The binder covers a largely hydrophobic surface of acyl-protein thioesterase 1 from Racocetra fulgida: a β-strand, the helices on either side of it and several nearby loops, with charged residues around the rim.

Target sequence: MNGSTLQNILSPISLEEIDRIVKINQEDLLKSYQTIHQIIQEEIEIGISPWNIFLVGYSQGGSIALAAELTFPHALCGVICLSGILPLYQSACQLAENKKHKTSVLICHGEKDKLVPLWVSQASVEILMNNDYLVEFKIYPRTGHWLGKQRIHDLRKYLREKLYQSDSIKNEVALQDKFKS

Starting minibinder, 71 residues: MEEERRRVRVRVAPVGRVFEGAEVTEEEEESEEEMIEEAAAQRSEGPEEDDDNEVVILVILVPPVPVFLPR

Backbone model:
């Protein structure tokens, strides 16, 4: 992983190639992630902290999950994109700049994926990492686009680890409050 | 402490399709249900009411397109 790989992926020619592979209707994307924002807001209104919310999506749903997080003003507990891509890659830097805190991200992708080539998923990861997201990237050499037990296993492991990390953060904050005041 | 009774709730969030041109379809599979069940299996089944330590897993569901040609 070096700078030359990123430059190839993010060049204007590479960005046009992504558009040819994955033609995303921007108006439909907006409607979809706004629906997710409304659902998140409903959970917040009934008392759920954004830190206790995960977004999970498969294929297009994974892409919508990433877009929803990138455009939402608050960080969440985690965002999981299974066999999808970052759909707002041209705007990602500007959108990420507006966020004070970035959500942890899990991206899982099969190396044999014929619908979404691995290099497109790698571009998504590199864009997010270049914008200060913490990304866990899992590549499966023997799987394609479809869900499978390995992706489900890694999803469950990620959720478990974040649930324990969230508890540790709460304990640290409580301890800090005790000493500050 | 190790008996943290965190309530995990799964909420399915249906949204519209966003990809054009390439029809990405999923077979009708139990894998989405399996994914939801496995995520929810981390949930401590708590009859406890008013626990403010609830976690919500929003599963974004894009309805499948019924046509998918075999490779």
């Amino acid at each position: 992983m070096n700078g030359s790989t990123l430059q190839n992926i993010l060049s204007p020619i590479s960005l046009e190639e992504i558009d040819r592979i994955v033609k995303i209707n921007q108006e439909d994307l907006l409607k979809s992630y706004q629906t997710i924002h409304q659902i998140i807001q409903e959970e917040i209104e009934i008392g759920i902290s954004p830190w206790n919310i995960f977004l999970v999506g498969y294929s297009q749903g994974g892409s919508i999950a990433l877009a929803a997080e990138l455009t939402f003003p608050h960080a969440l507990c985690g965002v999981i994109c299974l066999s999808g891509i970052l759909p707002l890659y041209q705007s990602a830097c500007q959108l990420a700049e507006n966020k004070k805190h970035k959500t942890s991200v899990l991206i899982c992708h099969g190396e044999k994926d014929k619908l979404v080539p691995l290099w497109v998923s790698q571009a998504s990861v590199e864009i997010l990492m270049n914008n200060d997201y913490l990304v866990e990237f899992k590549i499966y050499p023997r799987t394609g686009h479809w869900l499978g037990k390995q992706r489900i296993h890694d999803l469950r492991k990620y959720l478990r680890e974040k649930l324990y990390q969230s508890d540790s953060i709460k304990n640290e904050v409580a301890l800090q409050d005790k000493f500050k005041s | 402490m190790e008996e943290e009774r965190r309530r995990v709730r799964v909420r399915v969030a249906p949204v519209g399709r966003v990809f054009e041109g390439a029809e990405v379809t999923e077979e009708e599979e139990e894998s989405e249900e399996e994914m939801i069940e496995e995520a929810a299996a981390q949930r401590s089944e708590g009859p406890e009411e008013d626990d403010d330590n609830e976690v919500v897993i929003l599963v974004i569901l894009v309805p499948p397109v019924p046509v998918f040609l075999p490779r």

All structures and binding effects here come from computation, not measurement.

At the start, the binder's second strand pairs with target residues N52 to V56. The binder loop from V15 to E20 lies against target K23, N25, S32 and Q60, while the binder helix meets target L147, I152 and R156. Each trial mutates the baseline, the best design so far, and its mutations are carried forward only if predicted binding improves.

## Trial 1

What is the verdict on M35→L/V62→I: tighter, looser or the same binding?

Result: Tighter, by prediction. In the binder helix, leucine 35 keeps methionine's contact with target V56 and trades target I152 and L155 for G57. Loop residue 62 still rests against target Q60, and binder S31 gains a hydrogen bond to the backbone of target L147. The helix may sit better, though neither mutation is tested alone. Both enter the baseline.

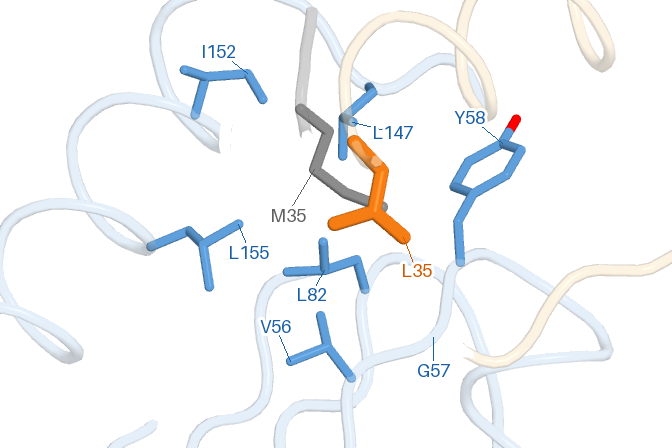
M35→L near target V56, G57, I152 and L155, with the old side chain gray, the new one orange and target residues blue. Here and below, any dashes link polar atoms that lie close in one sampled model; the description keeps to bonds found in a majority of the models.

## Trial 2

Does E28→D/L35→F/I60→S enhance binding?

Result: No, it greatly reduces predicted binding. In the second strand, I60 nestles among target I36, G61, I64 and A65. Serine keeps the strand pairing but reaches only G61 of that group, probably leaving a hydrophobic pocket underfilled. The helix changes may also matter: D28 hydrogen-bonds to target Y58, and F35 reaches target L147 and L155.

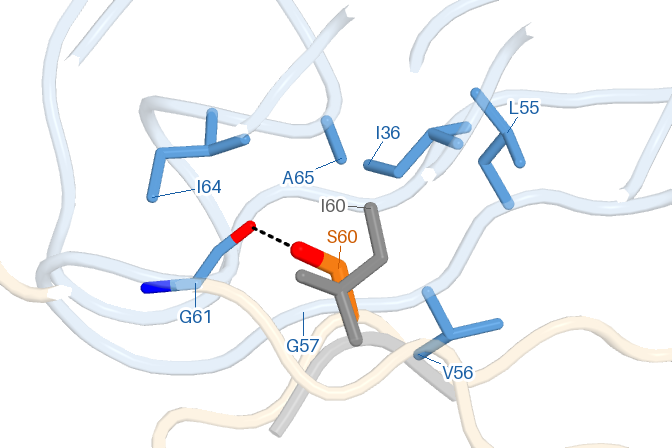
I60→S among target I36, G61, I64 and A65.

## Trial 3

Assume R9→Q/E34→A/I60→K is introduced. Is binding predicted to drop?

Result: Yes, sharply. K60 retains the backbone bond to target V56 but loses isoleucine's packing, and its charge is a poor match for nonpolar surroundings. Q9 also gives up a salt bridge to target E43, and A34 a hydrogen bond to target G148, so the cost may be shared.

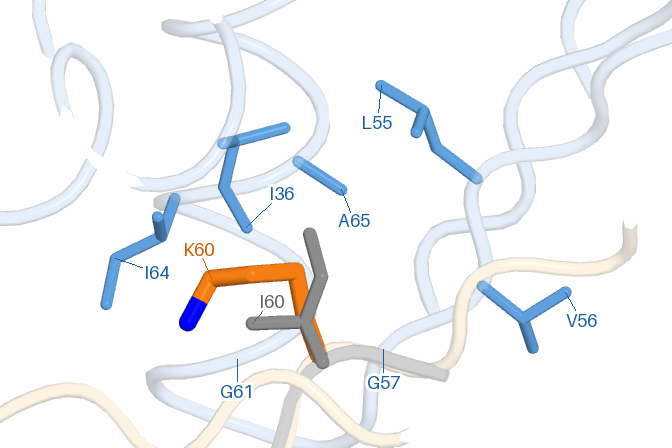
I60→K with target I36, V56, I64 and A65.

## Trial 4

How does R6→H/S31→A stack up against the baseline?

Result: Behind it in predicted binding. Loop residue 6 shifts its hydrogen bond from target N52 to the backbone of target L163. In the helix, A31 still touches target Y58 and L147, but serine's hydrogen bond to the L147 backbone is gone. That small polar anchor may be useful.

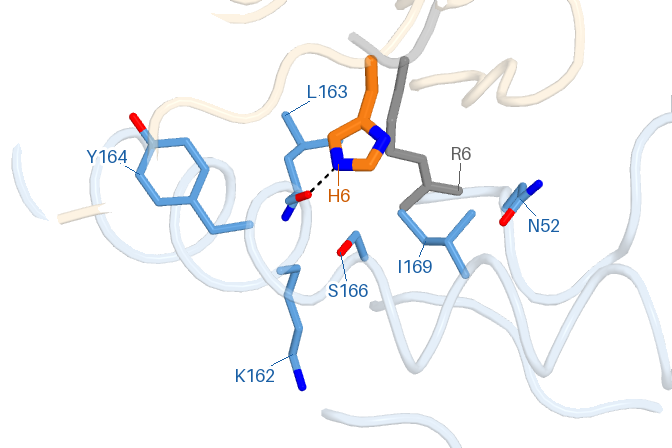
R6→H beside target N52 and L163.

## Trial 5

How would binding shift if the binder took on R9→M/F19→T?

Result: It is predicted to stay about the same. M9 forfeits the salt bridge to target E43. In the loop, T19 loses the aromatic ring's contacts with target V22, I24 and S63 but adds a hydrogen bond to target Q60, which may compensate. The baseline stands.

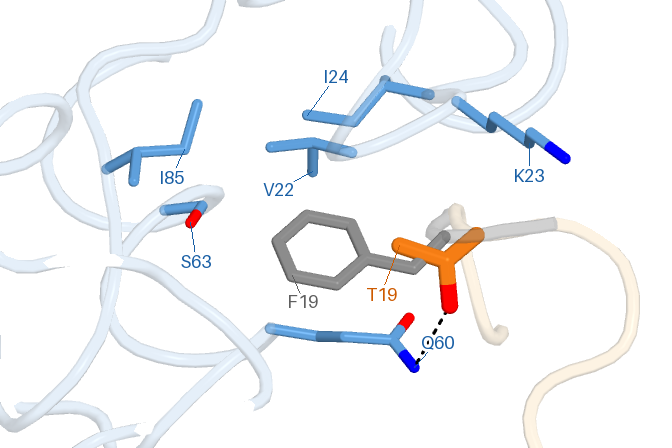
F19→T near target V22, I24, Q60 and S63.

## Trial 6

Is binding tighter, looser or the same with V15→L/E20→R/S31→E?

Result: Looser, as modelled. The longer L15 reaches target I64, while its loop neighbour G16 loses a backbone hydrogen bond to target S32. R20 keeps its backbone pairing with target K23 but drops the hydrogen bond to target N25. E31 adds contact with target W146. The extra packing apparently fails to offset the lost bonds.

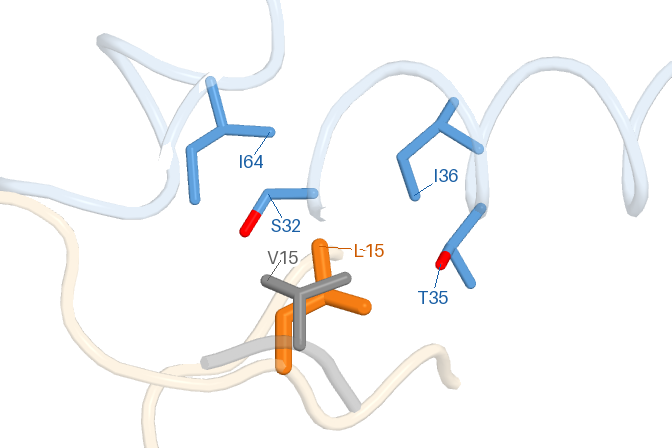
V15→L against target S32, T35, I36 and I64.

## Trial 7

Does the F19→E/L35→I/L58→I variant enhance binding?

Result: No, predicted binding falls. E19 no longer touches target I24 or S63, and strand residue 58 exchanges target I39 for I53. I35 finds new neighbours, including target Y58 and L147, while binder S31 and E34 lose their hydrogen bonds to the target backbone. Isoleucine branches closer to the backbone than leucine, which may disturb the fit.

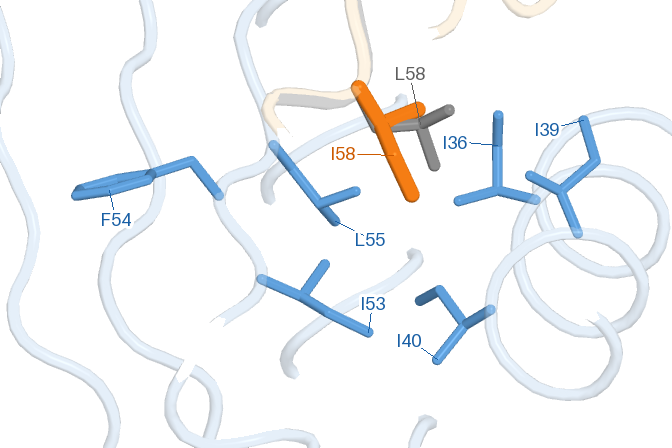
L58→I among target I39, I53 and L55.

## Trial 8

Suppose the binder carries E3→S/E32→F/V56→L. Is binding expected to drop?

Result: Yes, a drop is predicted. Where E32 only grazes target Y58, phenylalanine lies against target V56, G57, Y58, L82 and L147. Binder L56 keeps its strand pairing but moves from target I48 to I53, and residue 3 has no stable contact in either form. Binder E20 and E38 lose some packing, but the contacts offer no clear explanation.

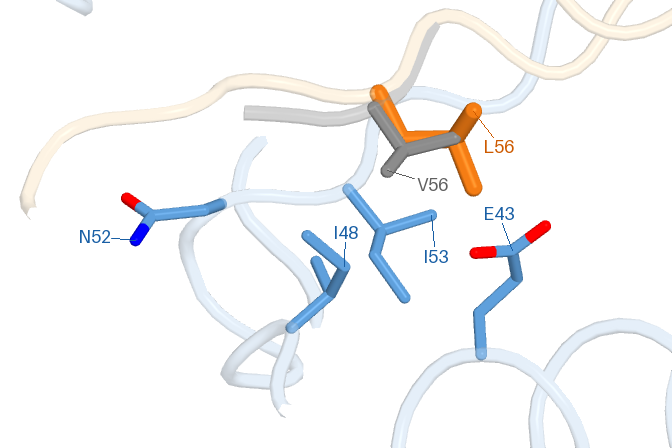
Binder V56→L beside target E43, I48, N52 and I53.

## Trial 9

Where does V15→L/S31→E stand relative to the baseline?

Result: Behind it on computed binding. As in trial 6, L15 gains target I64, E31 gains target W146, and binder G16 and E34 lose their hydrogen bonds to target S32 and G148. The setback therefore does not require E20→R, although these two mutations remain unseparated.

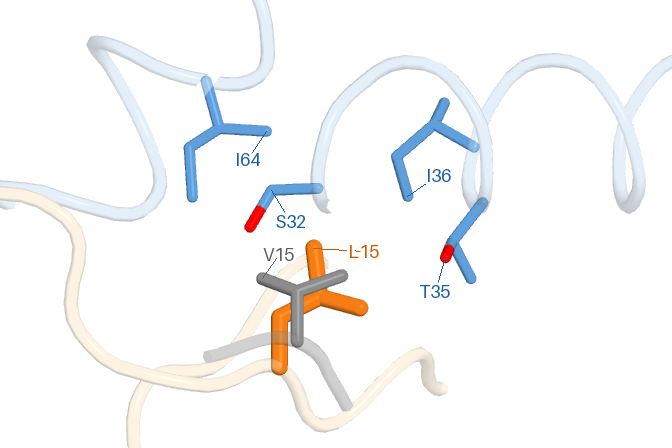
V15→L with target S32, T35, I36 and I64.

## Trial 10

What would happen to binding with E34→L/Q42→E/V56→A?

Result: It is predicted to weaken greatly. In the helix, L34 touches target G148 and I152, and E42 forms a salt bridge with target R156. However, the binder shifts position, and A56 lacks valine's backbone bonds to target N52 and F54. Alanine favors strands less than valine does, so it may loosen this pairing.

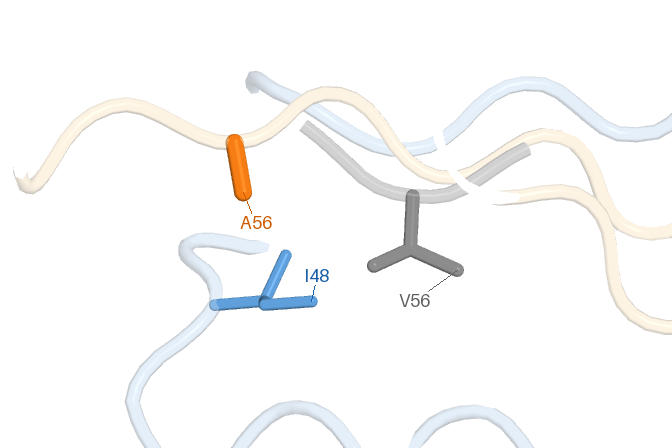
Binder V56→A near target I48, with the old binder laid onto the new pose.

## Trial 11

Give a verdict on E38→P/I62→V: tighter, looser or the same?

Result: Much looser, by prediction. E38 lies against target I152, L155 and R156 and forms a salt bridge with that arginine. Proline keeps none of this and, lacking a backbone amide hydrogen, may distort the helix. V62 still touches target Q60, making proline the likelier cause.

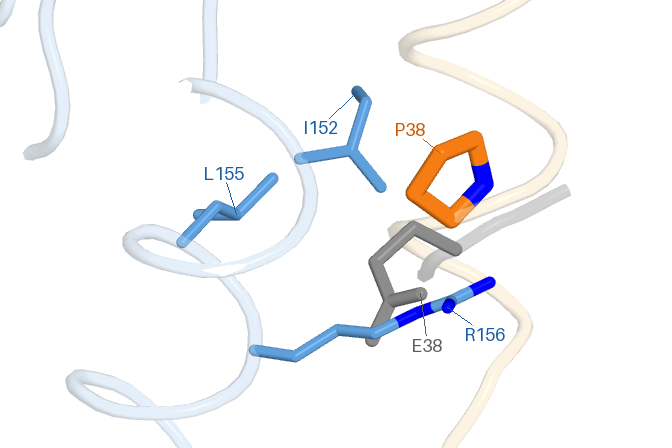
E38→P facing target I152, L155 and R156.

## Trial 12

Does E29→L/E32→Q/A41→E enhance binding?

Result: Yes, it enhances predicted binding. All three sit in the binder helix. Unlike alanine, E41 reaches the target, joining binder E38 in pairing with target R156. Residue 29 makes no lasting contact before or after, and residue 32 still only brushes target Y58. The new salt bridge is a plausible cause, though it is not isolated. All three join the baseline.

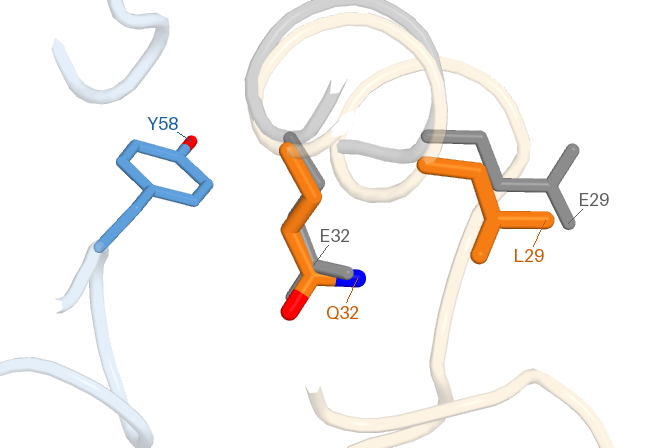
E32→Q and E29→L, shown with target Y58.

## Trial 13

Assume R11→K/I62→V is introduced. Is binding predicted to drop?

Result: No, it is predicted to stay level. In the first strand, K11 keeps the contact with target I39 and the salt bridge to target E43, losing the one to E42. V62 retains target Q60 but not G61. Both conservative swaps seem tolerated, and neither is kept.

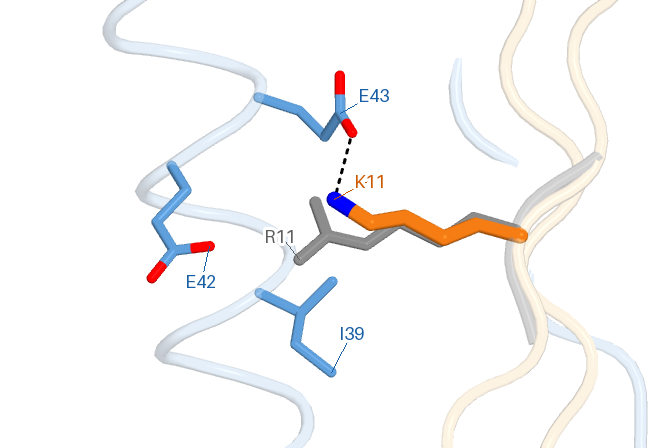
R11→K beside target I39, E42 and E43.

## Trial 14

How does V15→L/V59→L compare with the baseline?

Result: It trails in predicted binding. Strand residue L59 makes fuller contact with target V56, and L15 again reaches target I64. Binder G16 loses its bond to target S32, as in every variant with L15, suggesting that the larger side chain displaces the loop.

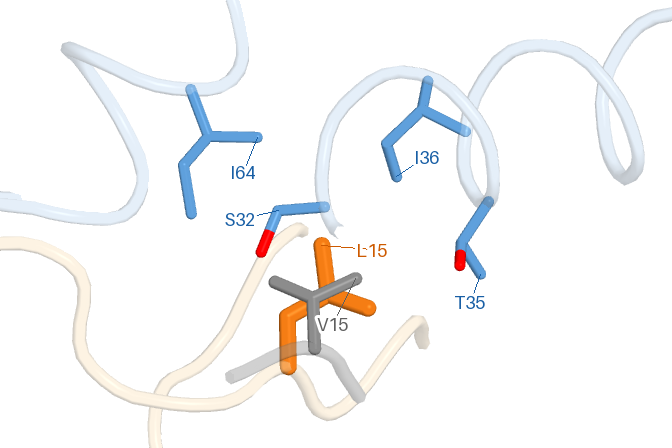
V15→L near target S32, T35, I36 and I64.

## Trial 15

How would binding shift with E3→P/A22→N?

Result: Little or no shift is predicted. Near the binder's N-terminus, P3 replaces a salt bridge to target R160 with packing against target Y164. N22 loses only a glancing contact with target Q60. These loop positions appear peripheral, and the baseline is unchanged.

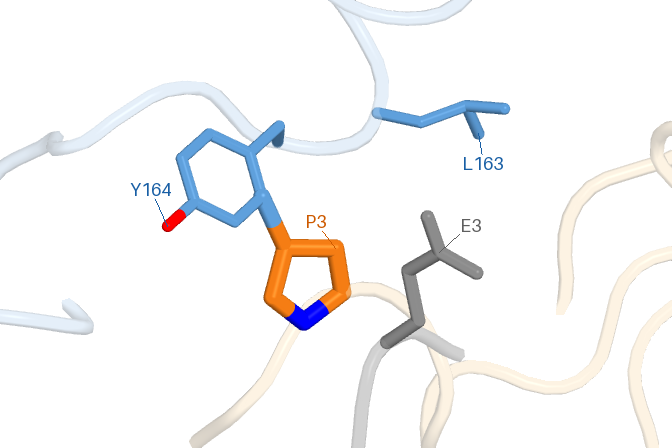
E3→P near target L163 and Y164, with the old binder laid onto the new pose.

## Trial 16

Does V18→N/E38→D give tighter, looser or the same binding?

Result: Looser, as computed. V18 sits among target I24, D28, L29 and I64, whereas polar N18 touches only target Q60. The loop rearranges, with binder F19 taking over some of valine's partners. D38 preserves the salt bridge to target R156, so the loop change is the likelier cause.

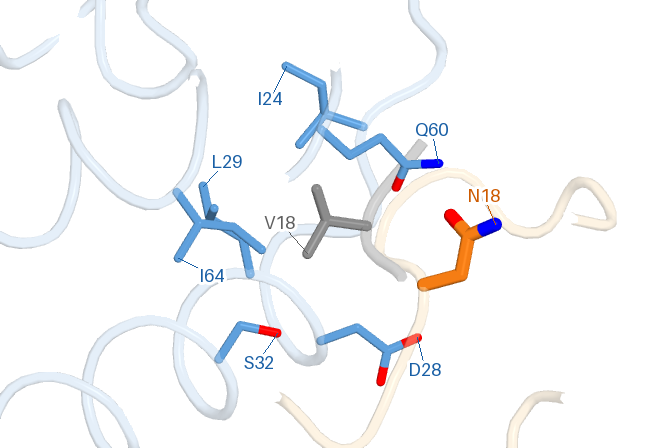
V18→N among target I24, D28, L29, Q60 and I64.

## Trial 17

Is binding enhanced by V15→S/G16→N/S31→V?

Result: No, modelled binding is reduced. S15 gives up valine's packing against target S32, T35 and I36, while N16 keeps the backbone bond to target S32 and adds contact with target D28. V31 gains target W146 but loses the hydrogen bond to target L147. Either loss could contribute.

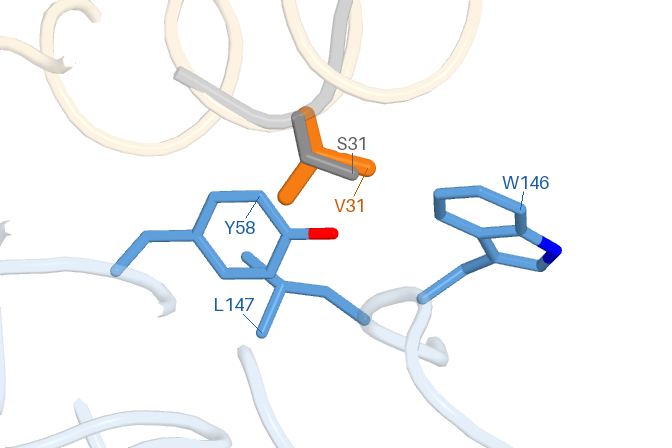
S31→V beside target Y58, W146 and L147.

## Trial 18

Suppose N53→G/I60→R is introduced. Is binding expected to drop?

Result: Yes, a large drop is predicted. R60 loses both the pocket contacts and the backbone bond to target V56, probably because arginine is too long and charged for the site. In the loop before that strand, G53 trades a hydrogen bond to target K170 for a backbone bond to target N52.

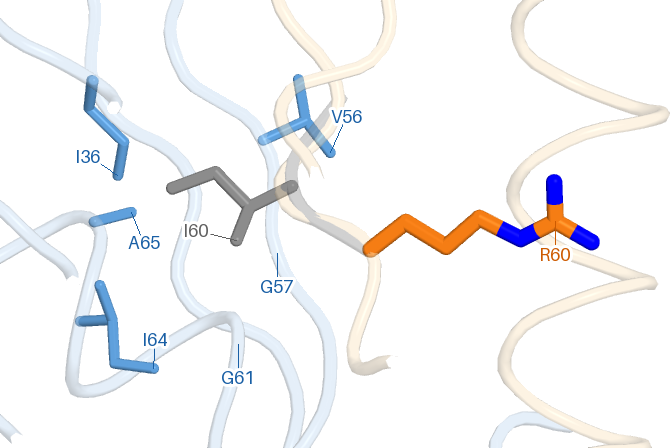
I60→R with target I36, V56, G61, I64 and A65.

## What the predictions favor

The best design comes from trial 12. It carries E29→L/E32→Q/M35→L/A41→E/V62→I and is predicted to bind far better than the start, with a confidently modelled interface.

Final sequence: MEEERRRVRVRVAPVGRVFEGAEVTEEELESQEELIEEAAEQRSEGPEEDDDNEVVILVILIPPVPVFLPR

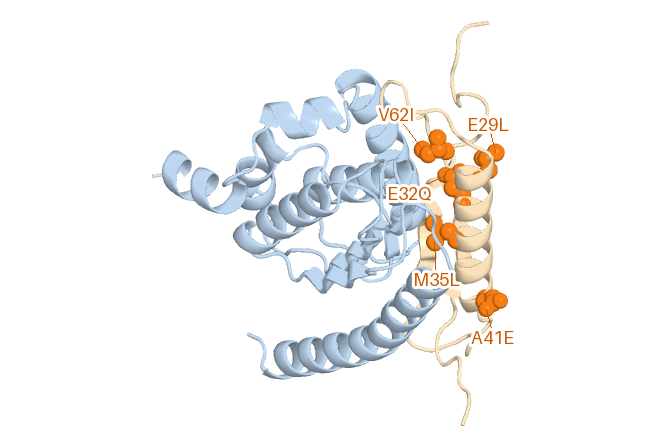
The final complex, with the target pale blue, the binder pale orange and side chains that differ from the start as orange spheres.

The predictions favor a hydrophobic binder strand, with V56, L58 and I60 paired to the target's strand and I60 filling the pocket by target I36, I64 and A65. In the binder loop, they favor compact nonpolar side chains at 15 and 18, with G16 bonded to target S32. Along the binder helix, they favor a small hydrogen-bonding serine at 31, leucine at 35, and acidic residues at 38 and 41 facing target R156. Binder positions 3, 9, 11, 19, 22 and 62 appear more forgiving.

The changes to avoid are inferred from combined mutations. The largest predicted losses accompany a polar or charged residue at binder position 60, proline at 38 or alanine at 56. Smaller ones accompany leucine or serine at 15, asparagine at 18 and each replacement tried for S31. Extra packing is generally not favored when it comes at the expense of hydrogen bonds involving the backbone.